Design review of a minibinder against a Sphaerisporangium methyltransferase domain-containing protein

The target is a methyltransferase domain-containing protein from Sphaerisporangium, and its sequence here may be one domain of it: MTARGSRSGHRAAQAGAFDRIGERYDEAFPYKGGQIASAEWVLRKLRPGARVLDVGCGTGLPTARQFVDAGCDVTGIDISPVMLSLAAKHVPEADLRQMDIVDLDVGLGRFDAVVAYFSLSMLRRDEIMTTLLTLHELLVPGGWLALGMVEIDVDDAPVRVLGTPVRMTGYARYALRAVVQEAGFSVREQMDLAYVPATDDEPLEMQLFLNCRRNTF

The site is an exposed strand edge with a helix and loops alongside. The starting design is a 63-residue minibinder: MKRIKIIIYPNPDDGGYTVNALLIDDDDGDEETILIELPTRAQVDAHLLDYMADADEVEIIDR

The two are predicted to dock like this:
Amino acid sequence: MTARGSRSGHRAAQAGAFDRIGERYDEAFPYKGGQIASAEWVLRKLRPGARVLDVGCGTGLPTARQFVDAGCDVTGIDISPVMLSLAAKHVPEADLRQMDIVDLDVGLGRFDAVVAYFSLSMLRRDEIMTTLLTLHELLVPGGWLALGMVEIDVDDAPVRVLGTPVRMTGYARYALRAVVQEAGFSVREQMDLAYVPATDDEPLEMQLFLNCRRNTF
Amino acid sequence: MKRIKIIIYPNPDDGGYTVNALLIDDDDGDEETILIELPTRAQVDAHLLDYMADADEVEIIDR
């Protein structure tokens, strides 16, 4: 990519592929237990009116709806206009913005919590580290970060998700813990959940949920 | 001193396992909870090696 717009355009096109995968994924694996439980853990730390940023909010379900229903002030970002159109129907109370994750900056304000469920996989590892440092700045001291990622030890690599070729980034679990710690977070609760596919031909998918606290610096 | 307390629960209906691990750092009083769900005991045992390797003391309870 010789221009930043070209890489952003590729990420937007890949988000379209992930949108189509997400529909098939939801049909094949309708249970969102890990994501719901991770968000609920964060909710128990928050007071009514807490400001929450949902990074890669998708359709707004289940996560933005969970926080809005609990009385939080939710801002959701996503690069996909299709997803945001659905999110506006599902979670009209949220402040929804079309945004590439790499364009996050501290001008967005301060948040009591930030959640990013499966959205960072579209970034390179160097972009993930930069993003985590930005999320650190966007959080109040002692604020909460929740991450969900599929465990896969690759950096911007071609993979197949439900037969669809996409590019993904992920980490082995010990490496993901180290990455969030390097960015100034402590891991307070972790869930390592096996996602068993409906067919015998698909490998077991391990989902990692890290519920973290921002240090006080 | 880093300690880990592990409780392994067999799931009665699907043959899988739920594992609760508590990581305790005695130096700063921090506690970290890890929930693990895996379909076989061999996968549980292999998975736990990563967490146990960093601990000075390990306690494992099979339920």
């Amino acid at each position: 990519m010789t221009a930043r717009g070209s890489r952003s355009g590729h990420r937007a096109a890949q988000a379209g592929a992930f949108d189509r995968i997400g529909e098939r994924y939801d049909e094949a694996f309708p249970y969102k237990g890990g994501q719901i439980a991770s968000a609920e853990w964060v909710l128990r730390k928050l007071r009514p009116g807490a400001r929450v940023l949902d990074v890669g909010c998708g359709t707004g379900l289940p996560t933005a709806r969970q926080f809005v229903d609990a009385g939080c002030d939710v801002t959701g970002i996503d690069i996909s206009p299709v997803m945001l159109s659905l999110a506006a129907k599902h979670v009209p109370e949220a402040d929804l913005r079309q945004m590439d994750i790499v364009d996050l900056d501290v001008g967005l304000g301060r948040f009591d919590a930030v959640v990013a469920y499966f959205s960072l996989s579209m970034l390179r590892r160097d972009e993930i580290m930069t993003t985590l440092l930005t999320l650190h700045e966007l959080l109040v001291p002692g604020g909460w970060l929740a991450l969900g990622m599929v465990e896969i030890d690759v950096d911007d690599a071609p993979v197949r998700v439900l037969g669809t070729p996409v590019r993904m980034t992920g980490y082995a679990r010990y490496a993901l813990r180290a990455v969030v710690q390097e960015a100034g977070f402590s891991v307070r609760e972790q869930m390592d959940l096996a996602y068993v596919p409906a067919t015998d031909d698909e490998p077991l998918e391990m989902q990692l949920f890290l519920n973290c606290r921002r240090n006080t610096f | 001193m880093k300690r880990i307390k592990i409780i392994i629960y067999p799931n009665p209906d699907d043959g899988g396992y739920t594992v609760n691990a508590l990581l305790i750092d005695d130096d700063d009083g921090d506690e970290e909870t890890i929930l693990i769900e895996l379909p076989t005991r061999a996968q549980v045992d292999a998975h736990l090696l990563d967490y146990m390797a960093d601990a000075d003391e390990v306690e494992i309870i099979d339920r």

Binder strand 3 pairs with the target strand from R188 to A194, while binder helix 1 lies against the target's R173 and D192. All structures and binding outcomes here are computed, not measured. Each step modifies the baseline, meaning the best design so far.

Step 1 is E32N, in strand 3, where the glutamate forms a salt bridge with target R177 and rests on V187. Predicted binding falls far behind the baseline, and the variant cannot be placed reliably. Losing the charge pair is a plausible cause, at least in this background.

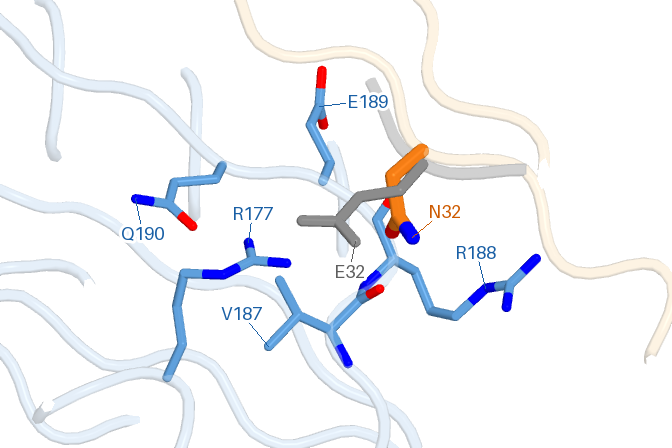
E32N is overlaid on the earlier pose, with the old side chain gray, the new one orange, and target R177, V187 and R188 among the blue residues. Dashes in these pictures mark polar contacts in a single prediction; the description keeps to bonds found in a majority of the models.

Step 2 is A55M, at a loop position with no lasting target contact. This variant is predicted to bind better and becomes the baseline. M55 also stays off the target, but binder Y51 now leans on target R177, so the benefit may be indirect.

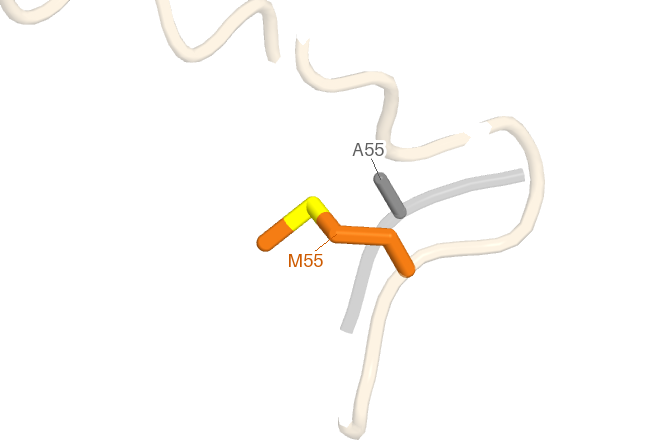
A55M is shown with no target residue near enough to draw.

Step 3 is I7E/D25I/H47W. I7 and D25, in strands 1 and 2, have no regular target partner, whereas H47 in helix 1 hydrogen-bonds to target R173 and D192 and touches M206. Predicted affinity is sharply reduced. No dependable complex emerges, and the three effects cannot be separated.

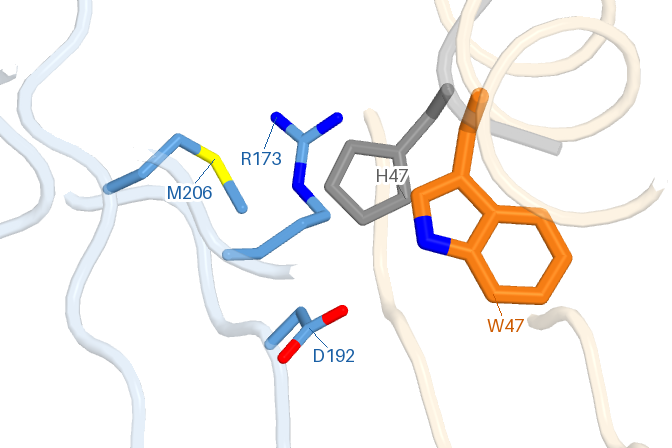
H47W is overlaid on the earlier pose beside target R173, D192 and M206.

Step 4 is E37R, in strand 3, where E37 pairs its backbone with target D192 and A194 and lies against L193. With this substitution, the binder's hold is expected to loosen greatly, and its placement becomes uncertain. Arginine could make the same backbone bonds, so the charge reversal may be what this baseline tolerates poorly.

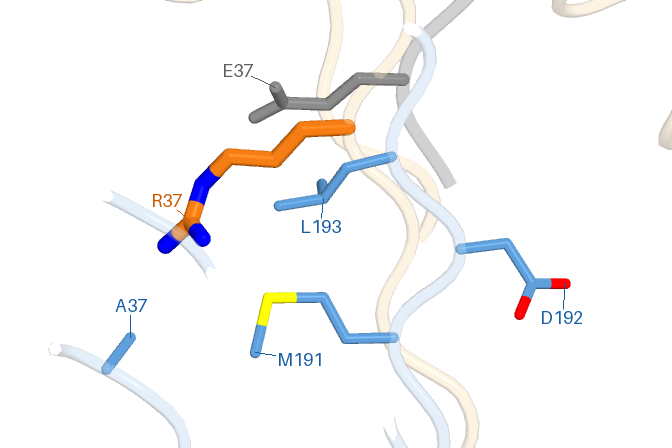
Binder substitution E37R is shown with target M191, D192 and L193.

Step 5, H47K, replaces the ring that sits among target R173, D192 and M206. Modelled binding trails the baseline by a wide margin, with no trustworthy pose. A flexible lysine probably packs less well than a ring and brings positive charge close to R173.

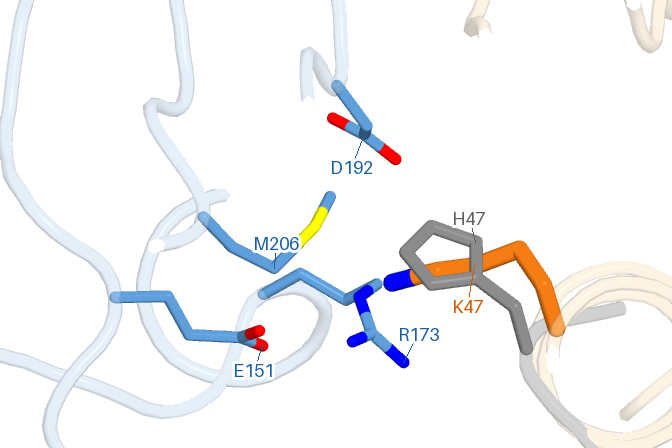
H47K is overlaid on the earlier pose with target E151, R173, D192 and M206.

Step 6 is Y51S, in helix 1, where the tyrosine lies against target R173 and R177 and hydrogen-bonds to Q190 and D192. The variant is predicted to bind far worse, and its position is unresolved. Serine keeps a hydroxyl but is probably too short to reach these partners.

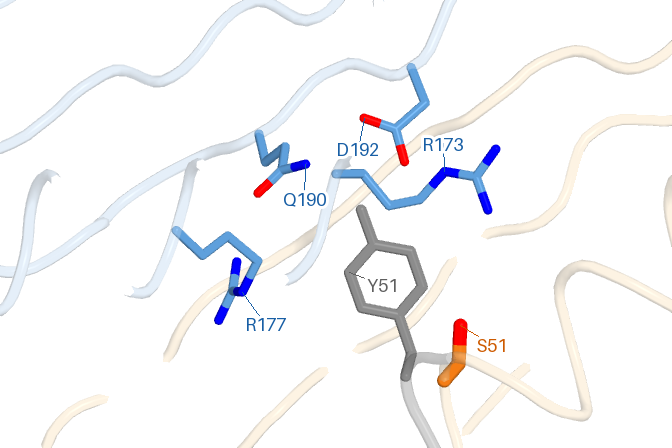
Y51S is overlaid on the earlier pose with target R173, R177, Q190 and D192.

Step 7 is I24S/E32N/H47W. I24 in strand 2 has no persistent target contact, E32 pairs with target R177, and H47 bonds to R173 and D192. Computed affinity drops steeply, leaving no reliable interface to inspect. E32N, already costly alone, may contribute, as may a polar serine weakening the binder's fold.

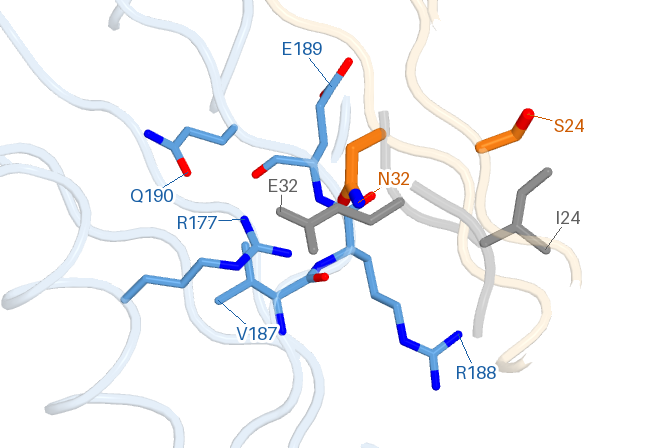
E32N and I24S are shown with target R177 and V187 through Q190.

Step 8 is T33S, in strand 3, whose backbone here pairs with target R188 and Q190. With serine present, the hold is expected to stay about the same, and the baseline keeps threonine. S33 retains the bond to Q190 but not to R188. The threonine methyl group seems to matter little.

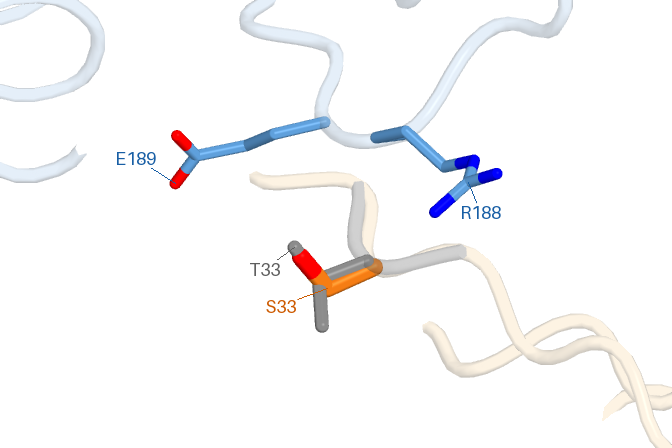
T33S is shown with target R188 and E189.

Step 9 is E31Y, at a strand 3 position that only grazes target R188. Predicted binding falls short of the baseline. The tyrosine makes the same marginal contact, so the contacts do not explain the loss.

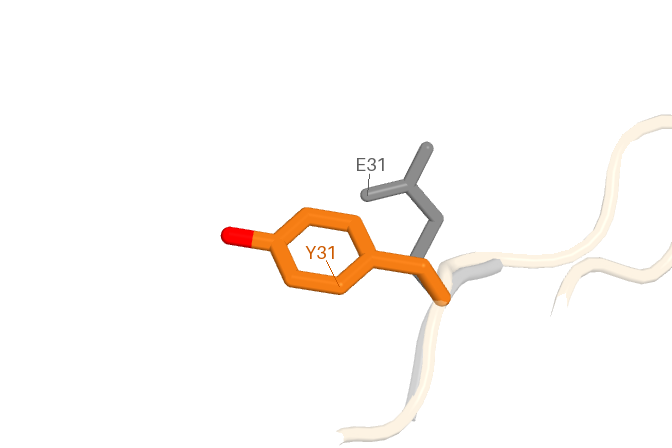
E31Y is shown without target residues, none being close enough.

Step 10 is D54H, at a loop residue just within reach of target Y174. The variant is predicted to bind about as well and is not kept. H54 settles against Y174, and binder H47 gains a backbone hydrogen bond with target R173. Losing binder D50's salt bridge to R173 and binder Y51's contact with R177 may offset those gains.

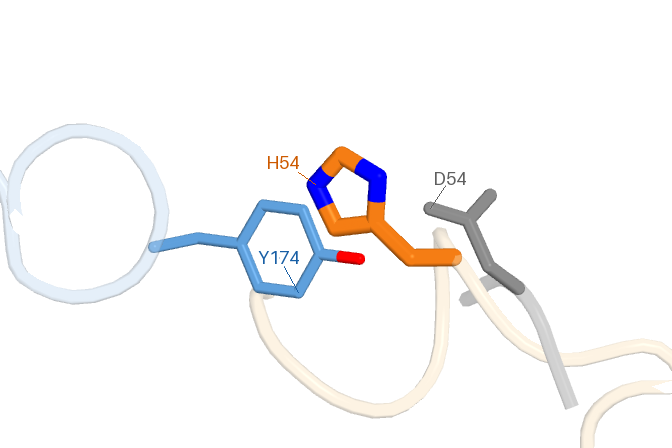
D54H is shown with target Y174.

Step 11 is I34L/E37K/H47F. I34 in strand 3 brushes target R177, Q190 and D192, E37 pairs with the target strand, and H47 bonds to R173 and D192. Predicted affinity is greatly reduced, with no credible docking. Phenylalanine lacks histidine's hydrogen-bonding groups and lysine reverses a charge, but neither effect is isolated.

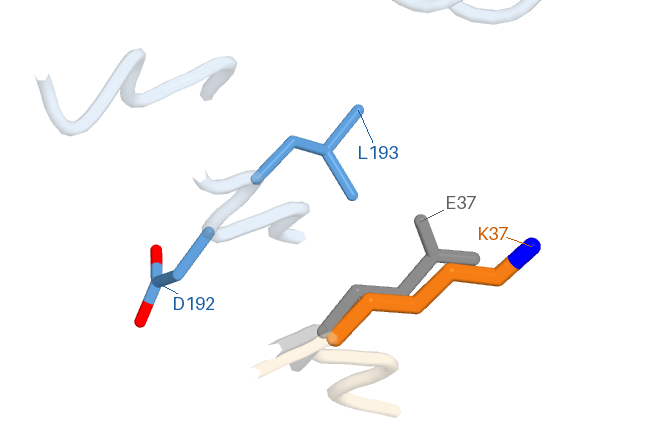
E37K is overlaid on the earlier pose with target D192 and L193.

Step 12 is I34Y/P39F, changing the lightly engaged I34 and a loop proline that rests on target L204. With both present, the hold is expected to weaken severely, and the binder finds no definite position. Larger rings may crowd the interface, or the loop may need proline's rigidity.

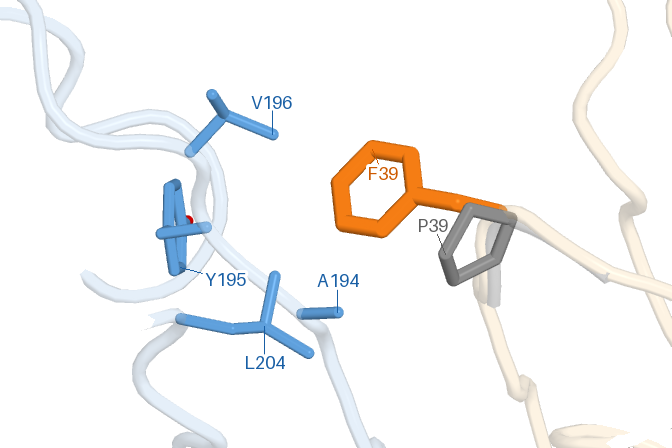
P39F is shown with target A194, Y195, V196 and L204.

Step 13, E37Q, returns to the glutamate paired with target D192 and A194. Predicted binding surpasses the baseline, and the substitution joins A55M. Q37 keeps the backbone bonds and the L193 contact, while binder I36 and Y51 lose their packing against target D192 and R177 respectively. Removing a negative charge near D192 may explain the gain.

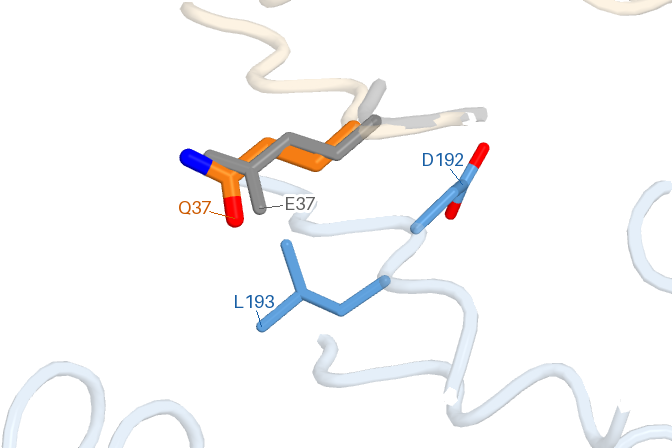
E37Q is shown with target D192 and L193.

Step 14 is D25I/E32N. D25 has no stable target contact, while E32 forms its salt bridge with target R177 and lies against V187 and R188. The variant is predicted to bind better, and both substitutions carry forward. N32 hydrogen-bonds to R177 and still touches R188, and I25 just reaches R177. Binder E31 gains a backbone hydrogen bond with R188 and binder I34 settles on Q190, although binder L35 leaves L193. Since E32N alone was so costly, I25 or the earlier substitutions probably change what suits this position.

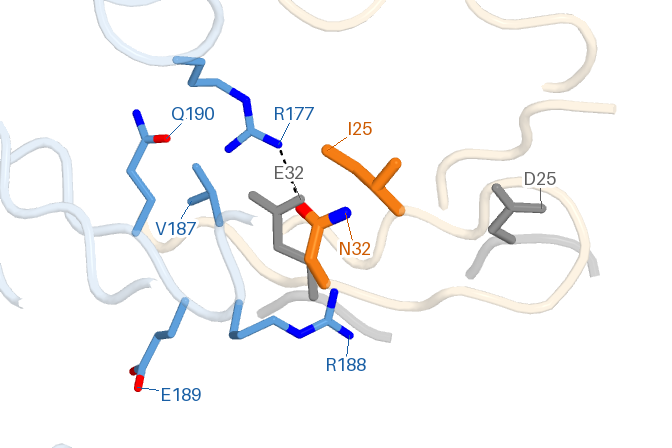
E32N and D25I are shown with target R177 and V187 through Q190.

Step 15 is D30E, in strand 3, where the aspartate forms a salt bridge with target R188. Computed affinity is much reduced. E30 only skims R188, and binder E31 loses its backbone bond to that residue. The charge is unchanged, so the extra methylene probably spoils the geometry.

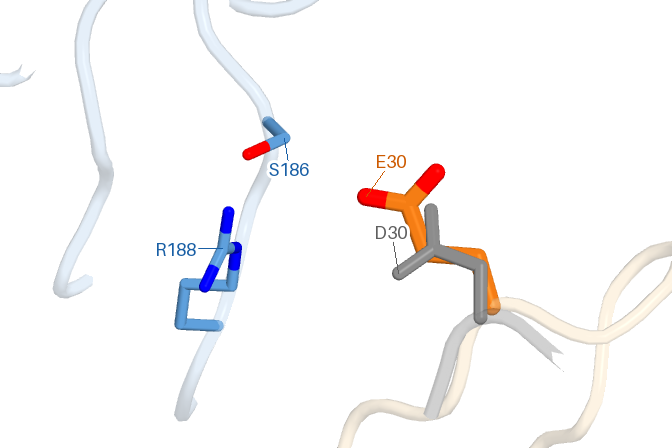
D30E is shown with target S186 and R188.

Step 16 is L38N, at the end of strand 3, where leucine sits on target A194 and M206. With asparagine there, the hold is expected to slacken greatly, and no reliable pose remains. A polar amide is probably a poor match for this nonpolar patch.

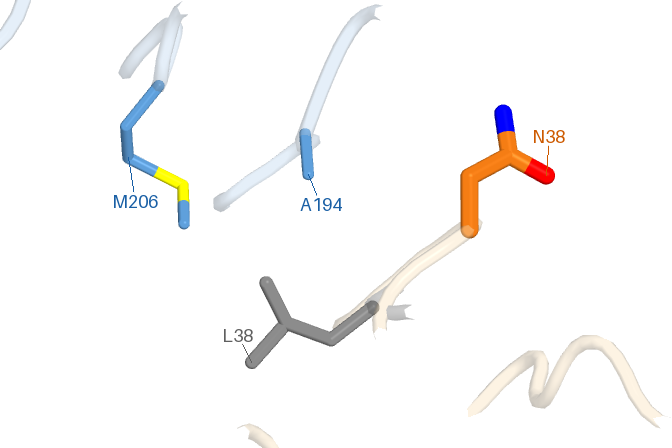
L38N is overlaid on the earlier pose with target A194 and M206.

Step 17 is Y17K/Q37R/H47W. Y17 is a loop residue without a lasting target contact, Q37 pairs with target D192 and A194, and H47 sits among R173, D192 and M206. Predicted binding exceeds the baseline, and all three are kept. K17 stays off the target, and R37 preserves the contacts of Q37. W47 packs against the histidine's partners and also reaches target E151, with a hydrogen bond to D192 and a backbone hydrogen bond with R173. The broader ring may help, but no substitution can be credited alone. R37 and W47 both appeared in much poorer variants, which suggests that their value depends on the surrounding sequence.

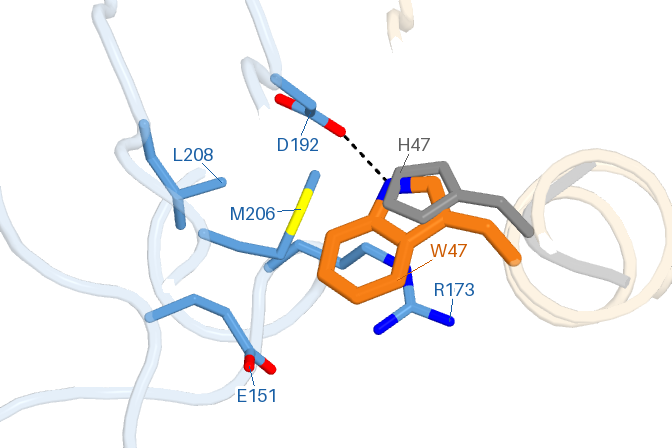
H47W is shown with target E151, R173, D192, M206 and L208.

The best design overall is Y17K/D25I/E32N/E37R/H47W/A55M, which has a confidently modelled interface and is predicted to bind far better than the start: MKRIKIIIYPNPDDGGKTVNALLIIDDDGDENTILIRLPTRAQVDAWLLDYMADMDEVEIIDR

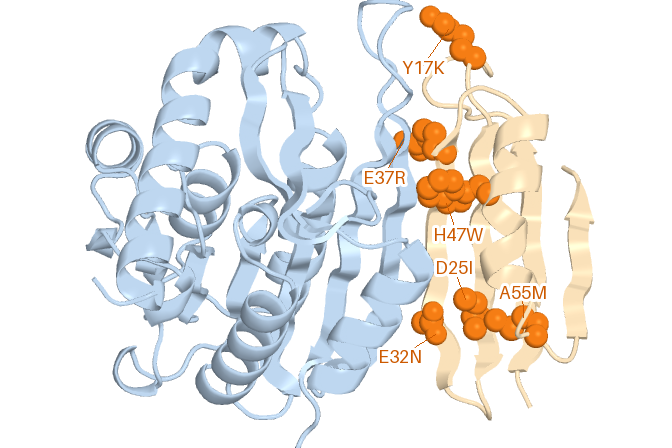
The whole final complex is shown with the target pale blue, the binder pale orange, and side chains that differ from the start as orange spheres.

The predictions favor a binder that pairs with the target's strand edge through the backbones of positions 33, 35 and 37. At one end they favor a short aspartate at binder position 30 for target R188, and at the other a nonpolar leucine at 38 for A194 and M206, with binder P39 resting on L204. On the binder helix, they favor tyrosine at 51 and a ring that can hydrogen-bond at 47, either histidine or, in the final background, tryptophan. Both positions engage target R173 and D192, and binder D50 adds a salt bridge to R173.

Binder position 32 is best served by a polar partner for target R177, with asparagine favored only in designs that also carry I25, M55 and a replacement for E37. At 37, glutamine is preferred to glutamate, while arginine is favored only in the final combination. The predictions argue against lengthening D30, making L38 polar, shrinking Y51, placing lysine at 47 or tyrosine at 31, and introducing aromatic rings at 34 and 39 together.